The surface at issue on the transcription antitermination protein NusB was mostly helical, with a few loop residues at its edges. It mixed aliphatic and aromatic side chains with polar groups and acidic residues, and the binder built to cover it was a nanobody of 118 residues. Every structure and binding outcome described here was computed, and none was measured.

Target sequence: MTQHEMRTIALQALYLANQSKTTDAEQVYERAKNALNLKSFPDYSKTLLEGILANKENLDSKLTSHLKKGWRLERLASIDRAILELGLYEMQNSKIIEPVAALNEALNLCDEFSSPKSKAFVNGVLANFVDRK

Starting nanobody: QVQLVESGGGLVQAGGSLRLSCAASGSTASFYNLGWYRQAPGKQRDFLAVIRGLIFPTYADSVKGRFTISRDNAKNTAYLQMNSLKVEDTAVYYCAARFFGREGHPYWGQGTQVTVSS

A model of the two together, with the target as the first chain:
Amino acid sequence: MTQHEMRTIALQALYLANQSKTTDAEQVYERAKNALNLKSFPDYSKTLLEGILANKENLDSKLTSHLKKGWRLERLASIDRAILELGLYEMQNSKIIEPVAALNEALNLCDEFSSPKSKAFVNGVLANFVDRK
Amino acid sequence: QVQLVESGGGLVQAGGSLRLSCAASGSTASFYNLGWYRQAPGKQRDFLAVIRGLIFPTYADSVKGRFTISRDNAKNTAYLQMNSLKVEDTAVYYCAARFFGREGHPYWGQGTQVTVSS
Repeated sequence: MTQHEMRTIALQALYLANQSKTTDAEQVYERAKNALNLKSFPDYSKTLLEGILANKENLDSKLTSHLKKGWRLERLASIDRAILELGLYEMQNSKIIEPVAALNEALNLCDEFSSPKSKAFVNGVLANFVDRK
Repeated sequence: QVQLVESGGGLVQAGGSLRLSCAASGSTASFYNLGWYRQAPGKQRDFLAVIRGLIFPTYADSVKGRFTISRDNAKNTAYLQMNSLKVEDTAVYYCAARFFGREGHPYWGQGTQVTVSS
């Protein structure tokens, strides 16, 4: 299983967590594992989900500061919000990929789970964090 | 080897309903992105609906409110419920999906004919 596939699993678990407004990572990845019919929840997917949920308020605050005037995270499509949170988390916390690579992976998630308009939006928001680390 | 097989097509009167199925075989991995498309003779293939993993479905405007996509992961099968059919819905209907462990390209079904008569 590739790192990209493990990101897609973490993304979908994060989407479920956002929909149910839960921060219990173990409950979320058991639900996602069963719903996706996975034999096991991958370790990197677990690392991402746990890190994002533990840092969610900080991630959401940083993302909100770079939205257009009058926009809030709650008004975004739920999948685009999850992509932003995962992308920012990797850009700022990953020990295995550089921030630009994490941004590109977030854009790849948009190709699979969102739209070209959302991809441009996600790029515009996350690009603000490449130079600021 | 993964195969997608559409079924449930046929002849139906305008205003009627059909339920299409897309069954995956040859893999135990669940699909995580599945879409329905259609192509009328001489036309480009049109997007209809997609389920992207556990994300809420997205629909083309032309079928929104009339068509419903759903999935049964235990059977590795997806469905397209088509209600209030119109003559303009006449086409060959295709499903396409991506699977965990087979990332890199979507798999396409062979298509099923739907004909709506007035």

Residues are numbered sequentially along each chain, rather than by an antibody scheme, and belong to the nanobody unless assigned to the target. Each step mutated the best design so far, called the parent. The first parent, the starting nanobody, could not be placed on NusB with confidence.

Step 1 made S30G in CDR1, L54I in CDR2 and F99R in CDR3. With these in place, predicted binding was stronger than for the parent. A defined complex emerged, in which I54 lay against target Q12, L16, A35 and L36 and hydrogen-bonded to that glutamine through its backbone. R99 formed a salt bridge with target E5, which phenylalanine could not do, while G30 grazed target Q12 and L36. Nonpolar fit and charge pairing may both have helped, and all three mutations were carried forward.

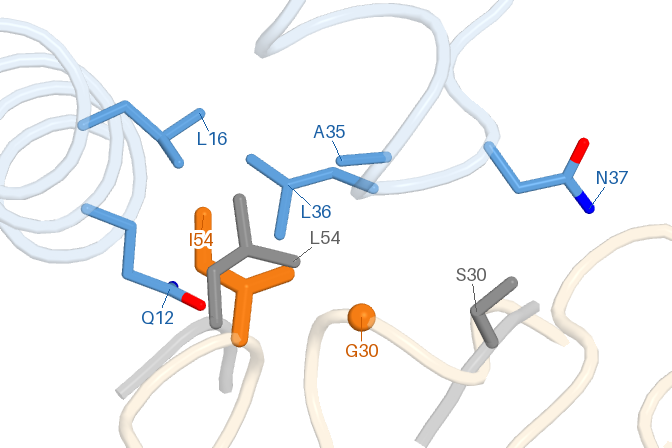
L54I and S30G near target Q12, L16 and L36, with old side chains gray, new ones orange and target residues blue. Only one of the repeated predictions is pictured each time, with dashes for its possible hydrogen bonds; some don't hold up in repeat predictions, and the text doesn't count them.

Step 2 made F100E and G101S in CDR3. Relative to the parent, the pair was predicted to strongly disfavor complex formation. F100 had rested on target T8, E112 and F113, and the G101 backbone had bonded to target E112, but the variant could not be reliably positioned. Putting a carboxylate beside a target glutamate plausibly replaced packing with repulsion, although the serine may have contributed.

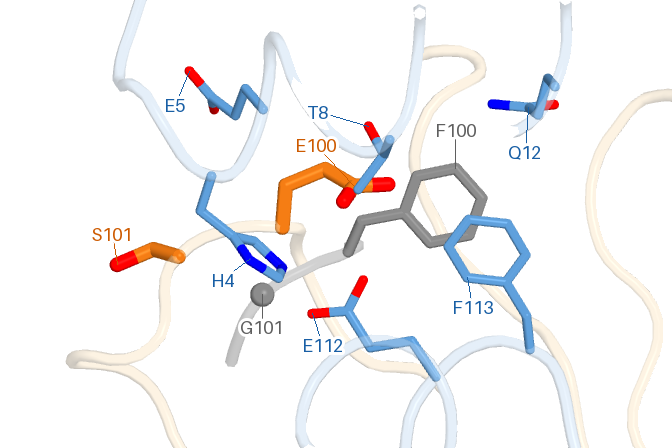
F100E and G101S near target T8, E112 and F113.

Step 3 made R52K, I54G and F56Y in CDR2, which likely left the nanobody a far looser binder than the parent, as modelled. No dependable complex remained. R52 had leaned on target F113, while F56 had only brushed target Y15 and Q19. Glycine removed the whole side chain from a well-packed position, a plausible cause that this step did not isolate.

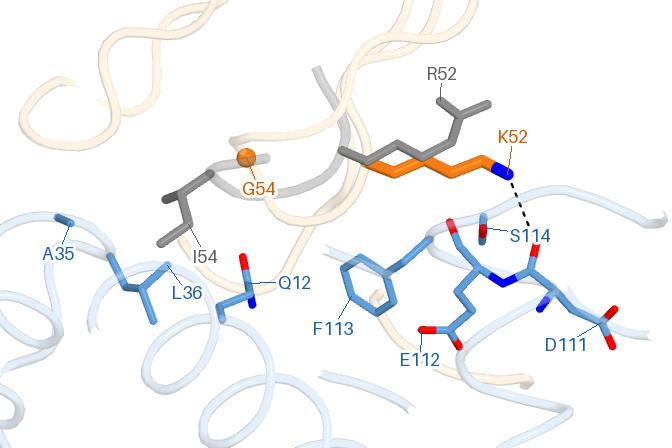
R52K and I54G near target Q12, L36 and F113.

Step 4 combined N33Q, I55V and G101F, one in each CDR. Against the parent, this variant lost heavily on predicted affinity, and its placement became uncertain. I55 had nestled among target Y15, I79 and F113, which the shorter valine may have reached poorly. Meanwhile, both other mutations added bulk near target E112, where N33 had made slight contact and G101 a backbone hydrogen bond.

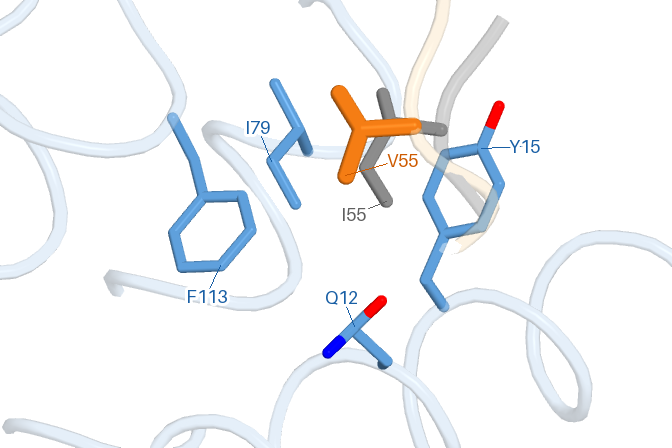
I55V near target Y15, I79 and F113.

Step 5 made R99F and F100M in CDR3. With both in place, computed binding was weaker than for the parent. The model no longer settled on a trustworthy arrangement. Restoring phenylalanine at 99 removed the charge that had paired with target E5, and flexible methionine replaced the ring lying on target T8, E112 and F113. Either change could have been responsible.

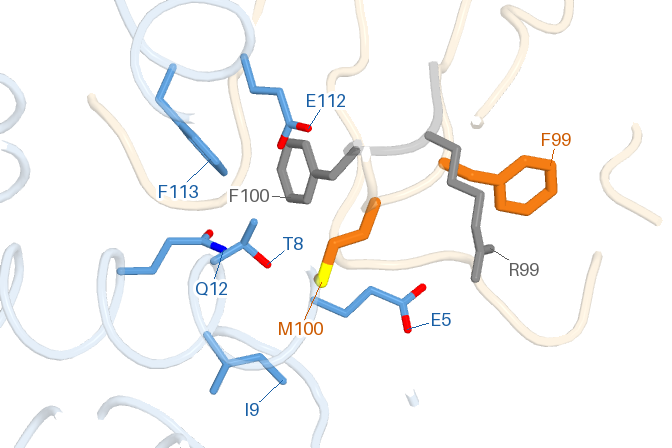
R99F and F100M near target E5, T8 and F113.

Step 6 joined G30L and F31G in CDR1 with F100D. Relative to the parent, the set seemed in the prediction to greatly disfavor association, and no clear binding mode survived. F31G deleted a ring that had contacted target M1, E5, I9 and L38, while G30L added bulk near target Q12 and L36. Aspartate at 100, like glutamate earlier, may have been repelled by target E112.

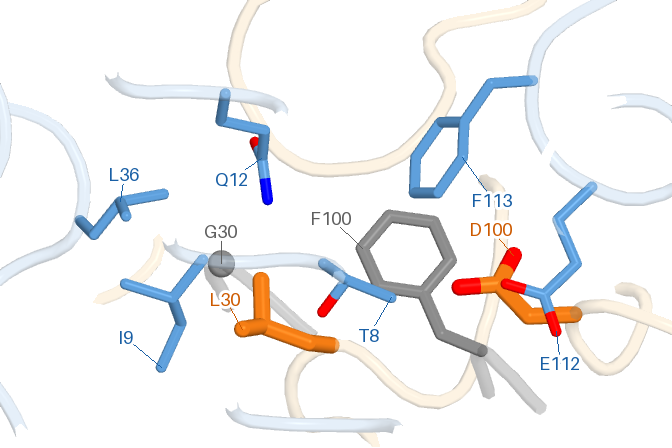
F100D and G30L near target T8, L36 and E112.

Step 7 paired I55F with F100N, which was expected to make the nanobody a looser binder than the parent. The nanobody shifted on the surface. F55 met target Y15 and L16, leaving target I79 and F113 to F56, and I54 lost its packing against target Q12 and L16. N100 merely skimmed the patch that F100 had covered. Extra bulk at 55 and lost nonpolar surface at 100 were both plausible causes.

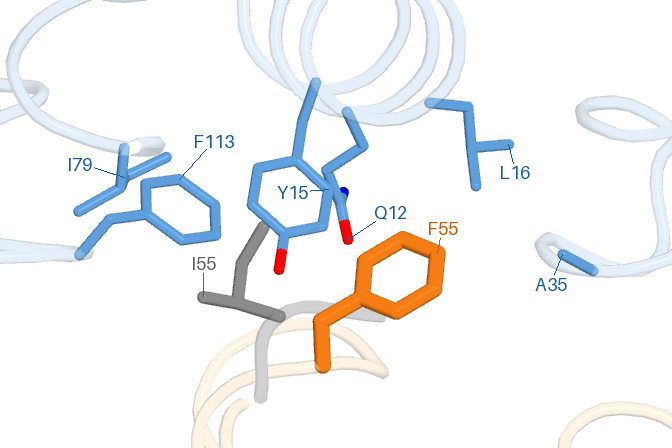
I55F near target Y15, L16, I79 and F113.

Step 8 made F56K in CDR2 and F100I in CDR3. Against the parent, the variant won on predicted affinity by a wide margin. Where F56 had scarcely touched NusB, the K56 backbone bonded to target Y15. I100 kept the packing on target T8 and F113 but no longer pressed on the charged target E112. CDR1 also engaged, with T28 against target N37, A29 against target L36, and a backbone hydrogen bond between G30 and that leucine. The gain may therefore have reflected better seating overall. This double mutant became the parent.

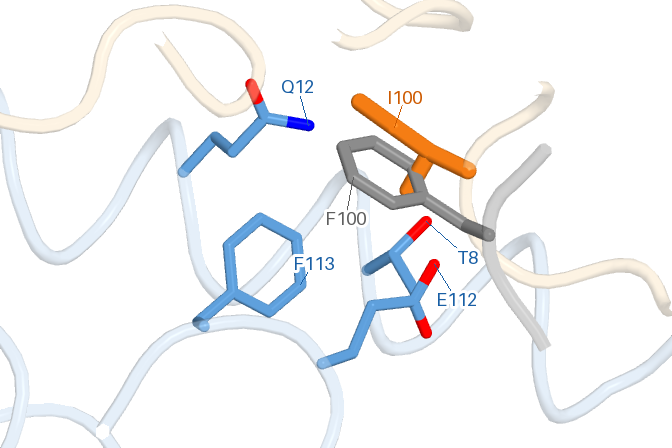
F100I near target T8, E112 and F113.

Step 9 made T28N in CDR1 with R52Y and P57I in CDR2. With these in place, modelled binding was stronger than for the parent. N28 exchanged packing on target N37 for a hydrogen bond to its backbone. Y52 stayed against target F113 but gave up the arginine's bond to the target E112 backbone, which K56 now engaged. N33 also bonded to target E112, and I55 reached target Q12. These gains apparently outweighed the loss of A29 packing and two G30 hydrogen bonds. Position 57 made no lasting contact before or after, and all three mutations were kept.

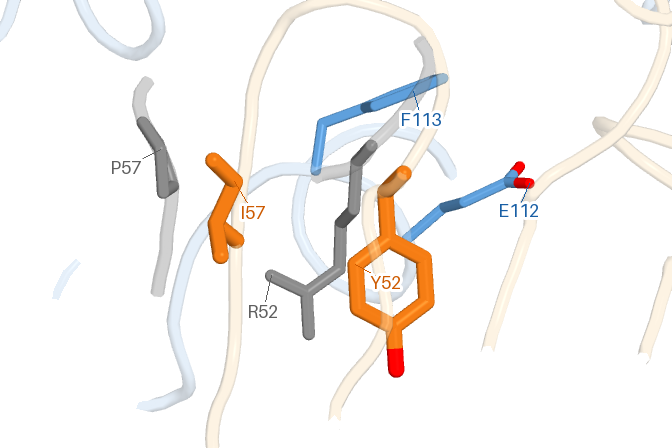
R52Y and P57I with target E112 and F113.

Step 10 made F31M, Y52H and R99N. Relative to the new parent, they were computed to strongly disfavor complex formation. M31 kept contact with target L38 and traded target M1 for I9, and H52 still lay on target F113. Neutral N99, however, could not maintain the salt bridge to target E5, perhaps the most costly change. N28 also lost its bond to the backbone of target N37, although N76 gained one to that residue.

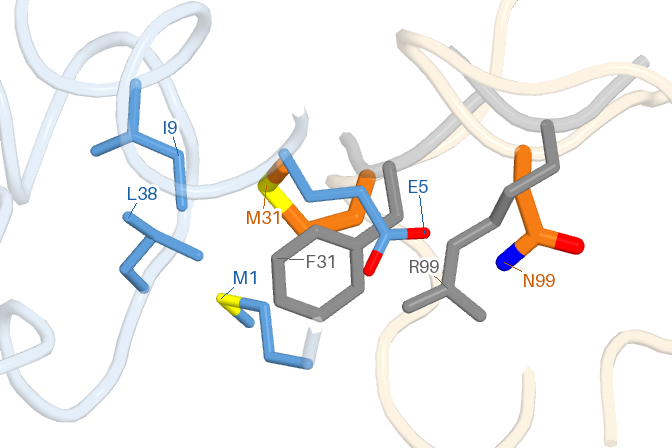
F31M and R99N near target E5, I9 and L38.

Step 11 made A29L and F31L in CDR1, which by prediction likely made the nanobody a tighter binder than the parent. Neither alanine nor leucine at 29 touched NusB steadily, and L31 retained target L38 while losing target M1, so direct contacts did not explain the result. Nearby, N28 gained hydrogen bonds to target N37 and the target L36 backbone, suggesting that the loop had settled more favorably. Both leucines passed into the parent.

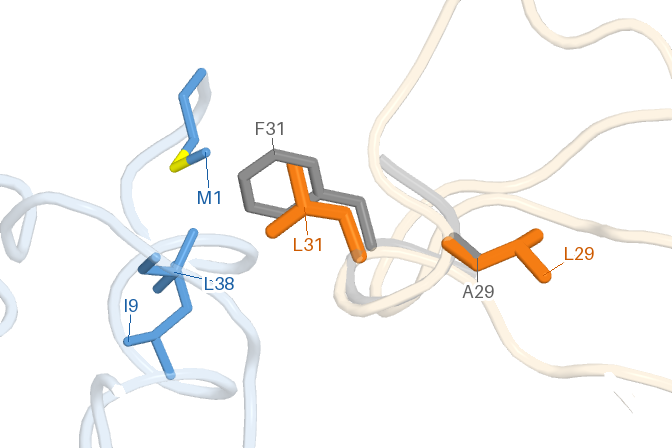
F31L and A29L with target M1, I9 and L38.

Step 12 combined N28I, K56R and G101P. Against the parent, this variant lost badly on computed affinity. I28 touched target N37 but could not make the asparagine's hydrogen bonds. R56 bonded to the backbone of target F113 and S114, where lysine had used target E112 and S114. P101, lacking an amide hydrogen, lay against target H4 and E5 without glycine's bond to target E112. R102 took up such a bond but lost its salt bridge to target E5, and Y52 left target F113. The damage seemed to be spread over all three loops.

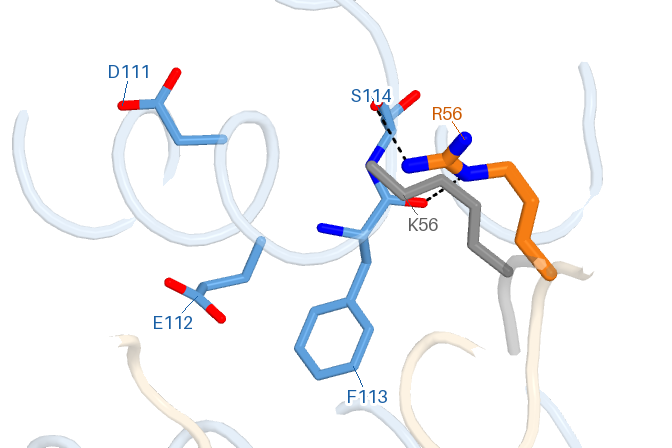
K56R near target E112, F113 and S114.

Step 13 made N33Y, Y52W and I54V. With these in place, predicted binding was much weaker than for the parent, and no credible complex was found. Larger rings replaced N33, which had bonded to target E112, and Y52, which had rested on target F113. They may have crowded that patch, while valine offered less surface than isoleucine to target Q12, L16 and L36.

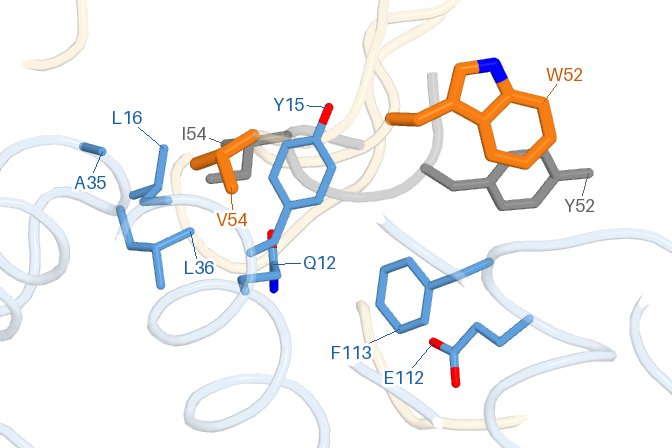
I54V and Y52W near target Q12, L16, L36 and F113.

Step 14 paired G30Y with Y52L. Relative to the parent, the pair seemed to sharply disfavor the modelled complex. L52 preserved contact with target F113, I55 gained a backbone bond to target Y15, and Y30 covered target L36 and L38, where glycine had hardly touched. Yet N28 lost all its hydrogen bonds to target L36 and N37. The new packing may have come at the price of displacing CDR1.

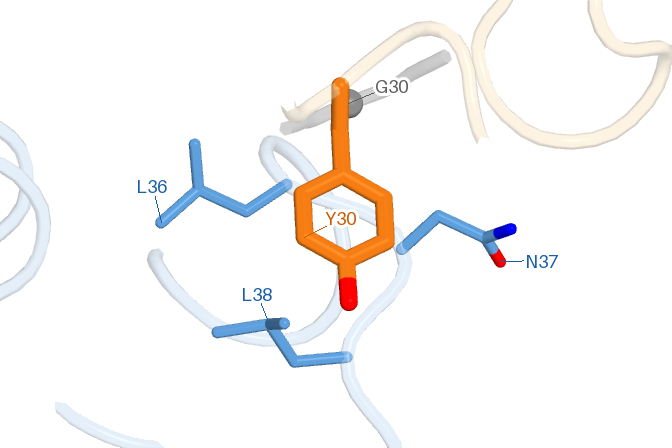
G30Y near target L36, N37 and L38.

Step 15 made I54Y and I55F in CDR2, which were predicted to give a far looser binder than the parent. Both rings found partners. F55 added target L11 to the isoleucine's contacts, and Y54 bonded to the target A35 backbone, though it relinquished target Q12. Elsewhere, N28 lost a bond to target N37, N33 lost its bond to target E112, and Y52 left target F113. The larger residues probably held their neighbors away from the surface.

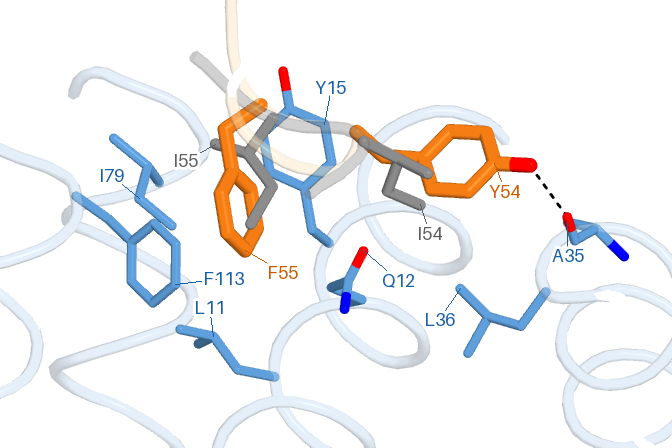
I54Y and I55F near target Q12, Y15, A35 and F113.

Step 16 replaced two glycines through G30R and G101S. Against the parent, the variant lost greatly on expected affinity. S101 preserved the backbone bond to target E112, R30 spread over target L36 and L38, and N33, I54 and I100 gained contacts. Nevertheless, N28 again lost its hydrogen bonds to target L36 and N37. The parallel with tyrosine suggested that bulk at 30 disturbed CDR1, although a cost from serine could not be excluded.

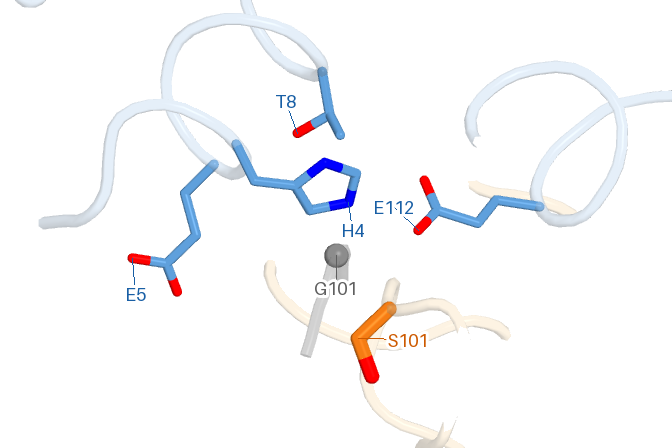
G101S near target H4, E5, T8 and E112.

The best design overall was the product of step 11, which had a confidently modelled interface and was predicted to bind far better than the starting nanobody. It carried T28N, A29L, S30G, F31L, R52Y, L54I, F56K, P57I, F99R and F100I.

Final nanobody: QVQLVESGGGLVQAGGSLRLSCAASGSNLGLYNLGWYRQAPGKQRDFLAVIYGIIKITYADSVKGRFTISRDNAKNTAYLQMNSLKVEDTAVYYCAARRIGREGHPYWGQGTQVTVSS

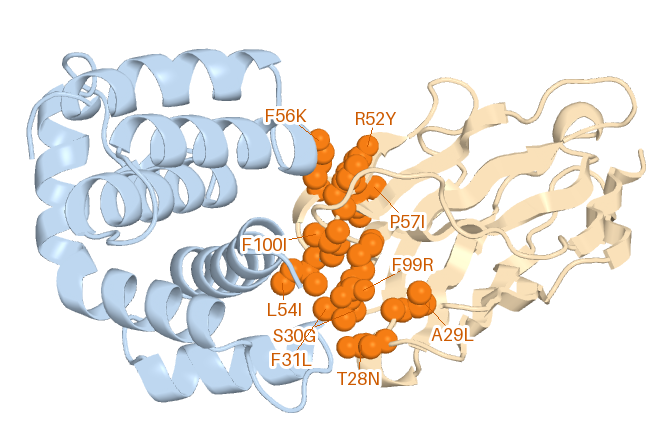
The final complex, with NusB pale blue, the nanobody pale orange and side chains that differ from the start as orange spheres.

The predictions favored a core of medium-sized, branched nonpolar side chains: I54 on target Q12, L16 and L36, I55 among target Q12, Y15, I79 and F113, and I100 on target T8 and F113. These were flanked by an aromatic Y52 on target F113 and by L31 on target L38. Around that core, the favored residues were polar or positive. N28 and framework N73 bonded to the target stretch from A35 to N37, N33 and the G101 backbone engaged target E112, K56 bonded to the backbone of target E112 and S114, and R99 and R102 paired with target E5.

The predictions disfavored variants with acidic or polar residues at 100, smaller or aromatic residues at 54 and 55, no positive charge at 99, or replacements for the glycines at 30 and 101. Because mutations always came in groups, each of these preferences remained an inference. The recurring pattern was that added packing did not improve predicted binding when the hydrogen bonds made by N28 were lost along with it.